# Mutating a minibinder against a DUF3558 domain-containing protein

The target is a DUF3558 domain-containing protein from Actinokineospora.

Target sequence: MISRVRAVIATAALAFIASCGTSSPGEPVPGPNTAERTSTQSTSAEPTTERATTLADMSPCDLLTSDDRQTLGVTKVEGEAQTGSARICTAHTAAGTTSTGIRTNAGLDGVRASNATETRVGSHDAKIAKNSAAGGCTVYIGVSDSSRVDVVSVDRQGDVEESCALAERTAGLVEKNLPES

Starting binder: MIYKVRYEGEEYEIDISENSKSPELGALFAFRYYDKKKKKRYLFFLFFDDEGDLWPLDKYELN

None of these binders was made or tested; their structures and binding effects are all computed predictions.

## Around the target's Val152 and Arg103

The first design changes Phe47 to Leu in binder strand 4, and the modelled interface deteriorates sharply. In the incumbent, the best design so far, Phe47 rests against the target's Val152. With leucine, no reliable bound arrangement emerges, suggesting that hydrophobicity cannot replace the ring's size or flat shape.

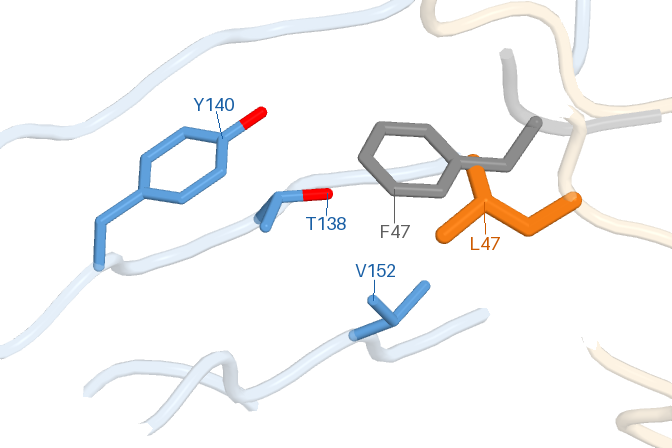
Phe47 to Leu beside target Thr138, Tyr140 and Val152, with the old side chain gray, the new one orange and target residues blue. Dashes in these pictures mark polar contacts in a single prediction; the text counts only contacts that most of the models share.

Changing Asp49 to Glu in strand 4 and Glu51 to Arg in the adjoining loop makes binding less likely, by the model. Glu49 preserves the salt bridge to target Arg103. Arg51, however, gives up a hydrogen bond to target Asn105 and brings positive charge close to Arg103. Repulsion is a plausible cause, though the mutations are not separated.

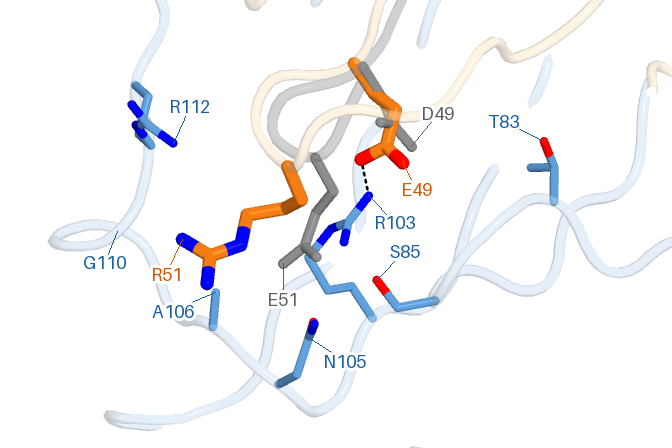
Asp49 to Glu and Glu51 to Arg near target Arg103, Asn105 and Ala106.

With Ala27 to Tyr in strand 3 and Phe47 to Val, the modelled interface deteriorates greatly. Tyr27, like alanine, only grazes target Asn131, while the short Val47 hardly reaches Val152. The binder shifts, losing hydrogen bonds to target Glu78 and His92.

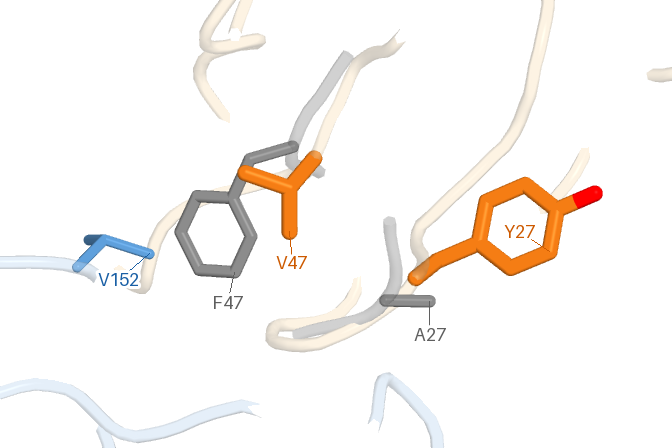
Ala27 to Tyr and Phe47 to Val with target Val152, the old binder overlaid on the new pose.

A design combining Asp49 to Asn and Asp50 to Asn is far less likely to bind, by the model. The incumbent's Asp49 pairs with target Arg103. Its loop residue Asp50 pairs with target Arg148, lies against Val111 and Arg112, and hydrogen-bonds to the Arg112 backbone. Asparagine keeps the size but removes the charge, and no dependable complex is predicted. This arginine-rich patch appears to need acidic partners.

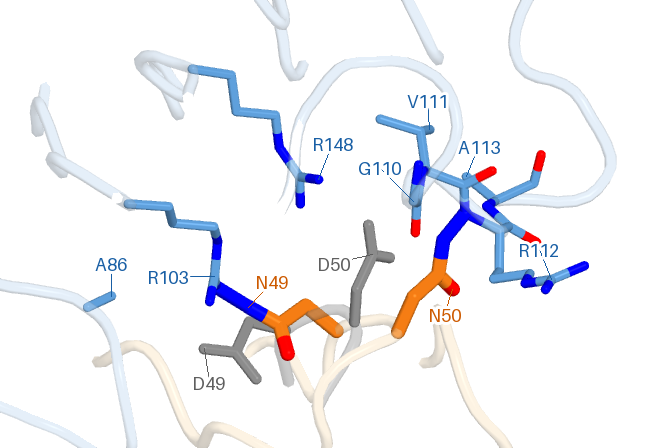
Asp49 to Asn and Asp50 to Asn near target Arg103, Arg112 and Arg148.

## The target's strands and flanking loops

Next come Tyr7 to Arg in strand 1 and Gly26 to Asn in strand 3, and the modelled interface deteriorates. Arg7 gains a salt bridge to target Glu78 but loses tyrosine's hydrogen bond to His92. Asn26 touches target Ala113 instead of making glycine's backbone hydrogen bond to Asn131. The binder moves, and the new charge pair apparently does not cover the losses.

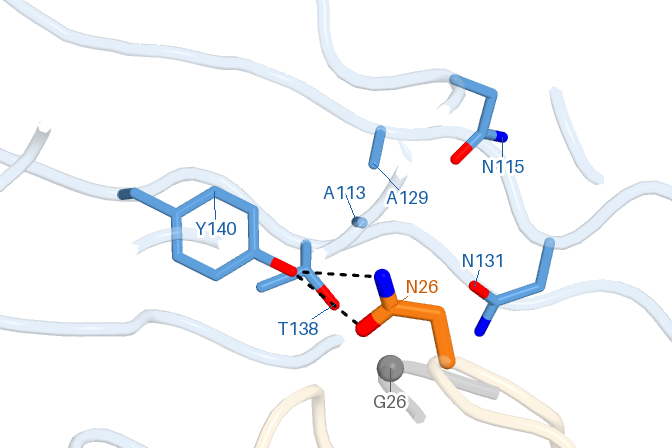
Gly26 to Asn near target Ala113 and Asn131.

Phe47 to Val on its own leaves the binder much less likely to bind, by the model. Packing on target Val152 again fades, and the binder shifts, losing the same hydrogen bonds and its Leu25 contact with target Arg112. Valine is therefore enough to cause a setback like the one seen alongside Tyr27. The ring may hold distant contacts in register.

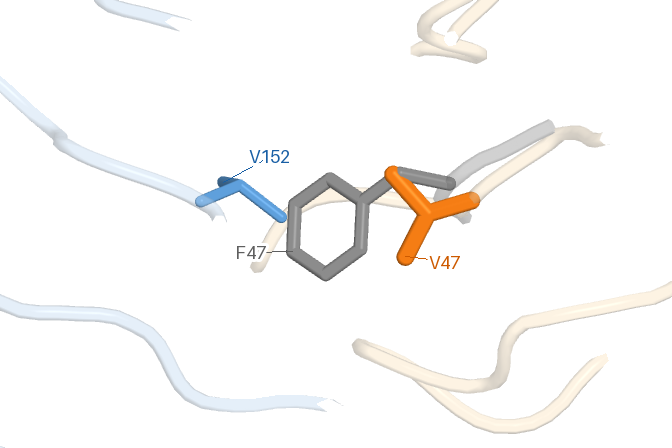
Phe47 to Val beside target Val152, the old binder overlaid on the new pose.

Leu28 to Met and Phe29 to Tyr, both in strand 3, together with Asp49 to Ala, make the modelled interface deteriorate. Met28 keeps leucine's contacts and adds target Ala134 and Cys137, while position 29 still only brushes Ala134. Ala49 cannot form the Arg103 salt bridge. Binder Asp53 takes over that pairing, but Asp50 and Glu51 lose hydrogen bonds, so disruption of the acidic loop may outweigh the added packing.

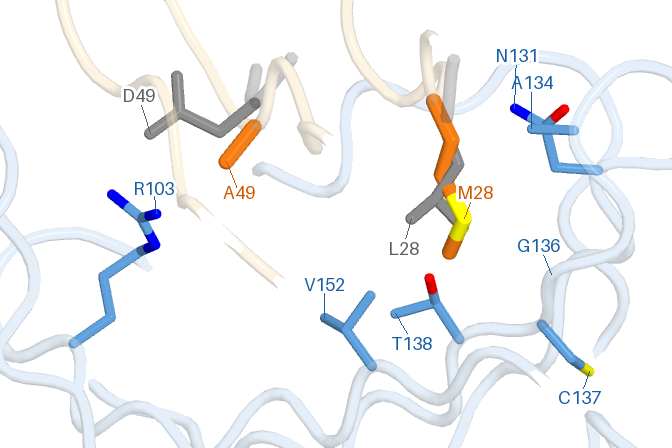
Leu28 to Met and Asp49 to Ala near target Arg103, Ala134 and Cys137, the old binder overlaid on the new pose.

By the model, Glu51 to Asp with Leu54 to Asp in strand 5 is less likely to bind. Asp51 keeps its bond to target Asn105 and adds a hydrogen bond to Ser85 and a salt bridge to Arg103. Asp54 retains the backbone bond to target Thr83. Yet the binder shifts and loses hydrogen bonds to Glu78 and His92, so local gains may come at a cost elsewhere.

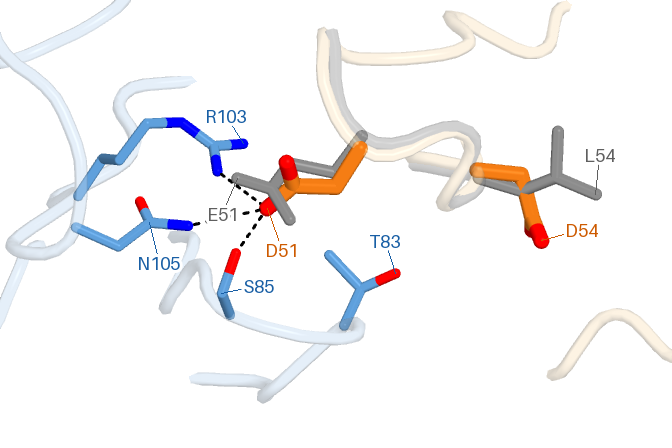
Glu51 to Asp and Leu54 to Asp near target Thr83, Ser85, Arg103 and Asn105.

The loop mutation Glu8 to Lys causes a large deterioration of the modelled interface. Glu8 sits near the like-charged target Glu78, but it also bonds to that residue through the backbone and forms a salt bridge with target Lys76. Lys8 trades all this for a salt bridge to Glu78, and the binder moves. The original bonds seem to matter more than the repulsion.

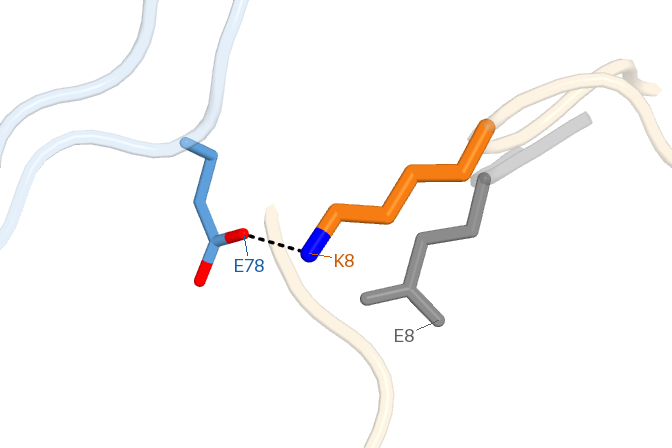
Glu8 to Lys beside target Glu78, the old binder overlaid on the new pose.

When Phe47 to His accompanies Asp50 to Asn, the modelled interface deteriorates. Histidine still packs on target Val152, and the decline is milder than with leucine or valine, consistent with a preference for a flat ring. Asn50 hydrogen-bonds to target Arg112 and Tyr140 but loses the Arg148 salt bridge, which binder Glu51 picks up while releasing Asn105. Either mutation could be responsible.

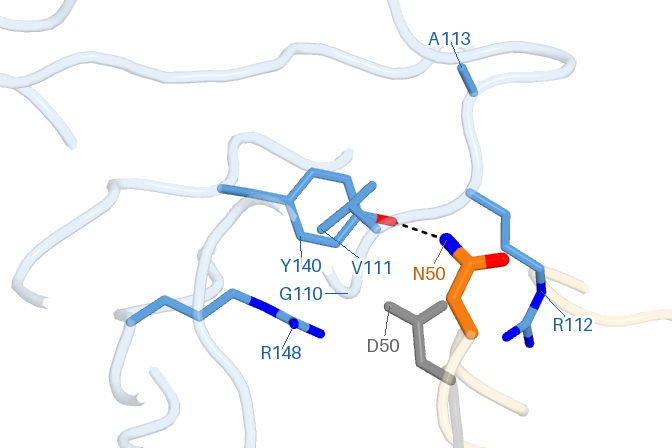
Asp50 to Asn near target Arg112, Tyr140 and Arg148.

## Binder strands 1, 3 and 5

With Asp53 to Met in strand 5, the modelled interface improves, and this design becomes the incumbent. Both side chains lie against target Thr83 and Gly84, an uncharged surface that may suit methionine better because covering a carboxylate costs it water contacts. Binder Phe47 now reaches target Thr138, and Glu51 hydrogen-bonds to Ser85. The improvement comes despite Tyr7 loosening and Leu54 losing its backbone bond to Thr83.

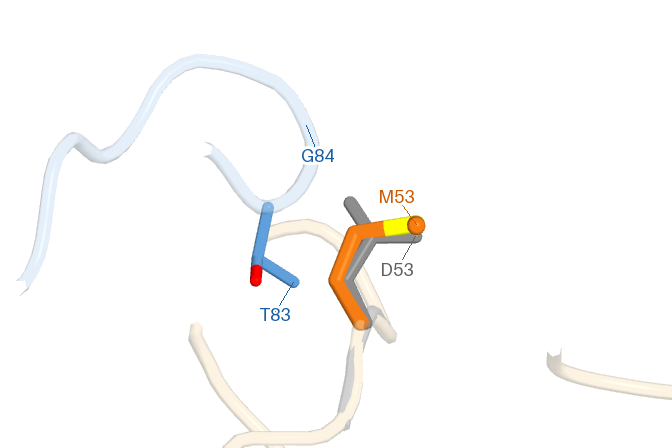
Asp53 to Met beside target Thr83 and Gly84, the old binder overlaid on the new pose.

Adding Arg6 to Lys in strand 1 and Leu28 to Ile gives a design more likely to bind, by the model, and both are carried forward. Position 6 has no lasting target contact either way. In the Met53 background, Leu28 packs on target Asn131 and Ala134; isoleucine extends this to Gly136, Cys137 and Val152 and keeps the backbone bond to Asn131. Its branched, strand-favoring shape may fit better, although its effect is not isolated.

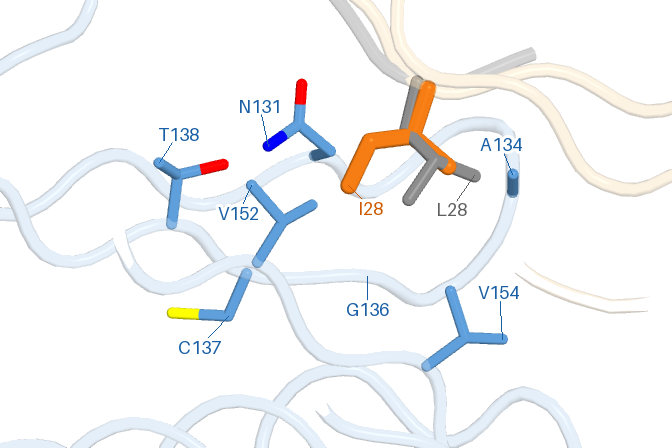
Leu28 to Ile among target Asn131, Ala134, Gly136, Cys137 and Val152.

Tyr60 to Phe, in strand 5, leaves the modelled interface essentially unchanged, so the incumbent keeps tyrosine. Either ring only skims target Arg156, and the hydroxyl appears to contribute little in this background.

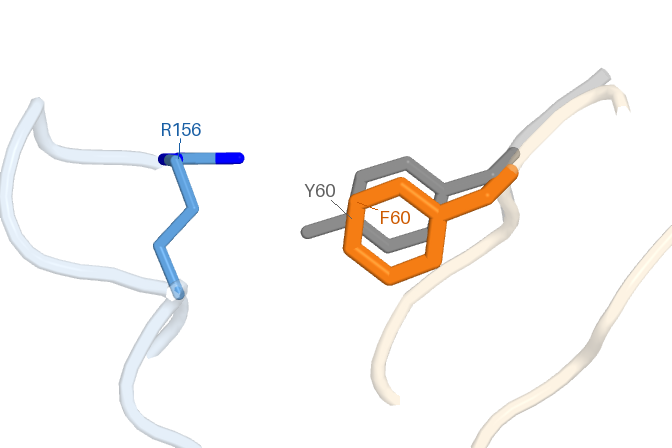
Tyr60 to Phe beside target Arg156.

Asp50 to Val, with Trp55 to Ile and Pro56 to Tyr in strand 5, makes binding far less likely, by the model. The incumbent's Trp55 spreads across target Thr83, Ala86, Ile88, Ser99, Gly101 and Val152, whereas Pro56 hardly meets Ile88 and Thr90. The mutant finds no credible placement. Losing both the broad indole ring and Asp50's charge could explain this, but the individual effects are unknown.

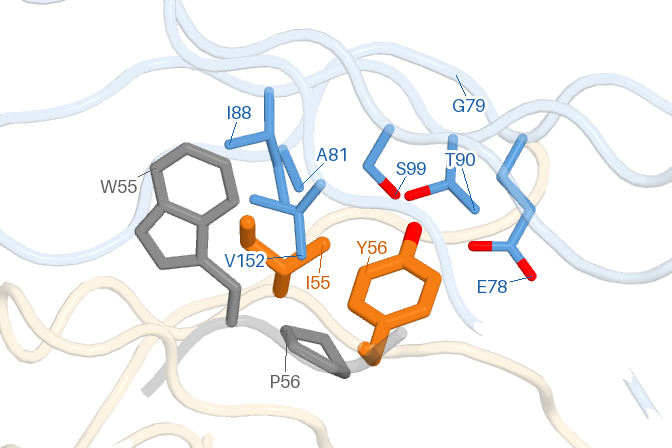
Trp55 to Ile and Pro56 to Tyr near target Ile88, Thr90, Ser99 and Val152.

The modelled interface improves with Lys4 to Thr and Tyr7 to Phe in strand 1 plus Asp58 to Leu in strand 5, and all are kept. Position 4 stays out of steady contact. Phe7 settles against target Glu78 and His92, which the incumbent's tyrosine only brushes. Leu58 keeps aspartate's contact with target Thr97 and extends to Val154 and Arg156. Added nonpolar packing is a reasonable explanation, though no single mutation can take the credit.

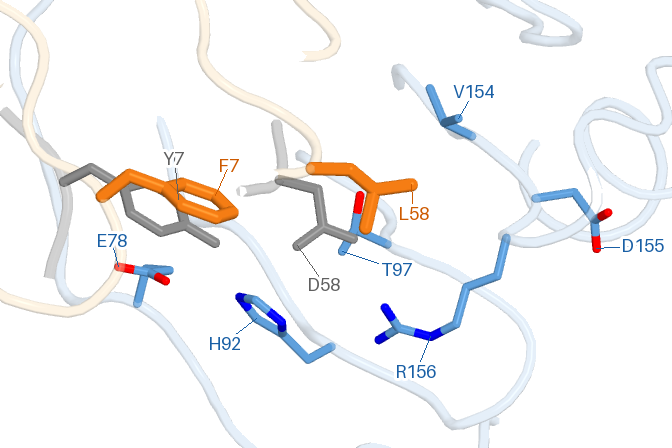
Tyr7 to Phe near target Glu78 and His92, and Asp58 to Leu near Thr97, Val154 and Arg156.

## The whole interface

The best design overall carries Thr4, Lys6, Phe7, Ile28, Met53 and Leu58. By the model, it is far more likely to bind than the starting binder, and its interface is predicted with confidence.

Final binder: MIYTVKFEGEEYEIDISENSKSPELGAIFAFRYYDKKKKKRYLFFLFFDDEGMLWPLLKYELN

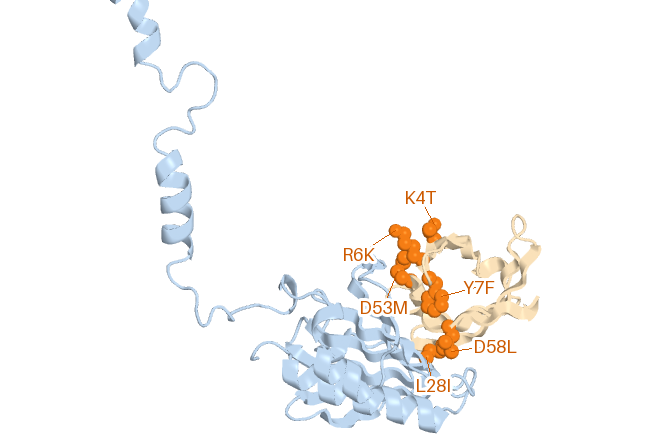
The final complex, with the target pale blue, the binder pale orange and side chains that differ from the start as orange spheres.

The predictions favor a hydrophobic center on the target's strands: binder Phe47 against Thr138 and Val152, Trp55 across the Ile88 and Gly101 surface, and Ile28 between Asn131 and Val154. Around it they favor nonpolar side chains, with Met53 on Thr83 and Gly84 the best isolated example. Phe7 by His92 and Leu58 by Val154 are supported only in combination.

They also favor acids facing the target's basic residues: binder Asp49 and Glu51 at Arg103, Asp50 at Arg148, and Glu8 at Lys76. The clearest things to avoid are leucine or valine at 47, lysine at 8, and neutralizing 49 and 50 together. Arginine at 51 and a smaller side chain at 55 are also suspect, and a new salt bridge is no sign of predicted gain if it displaces the binder from its other contacts.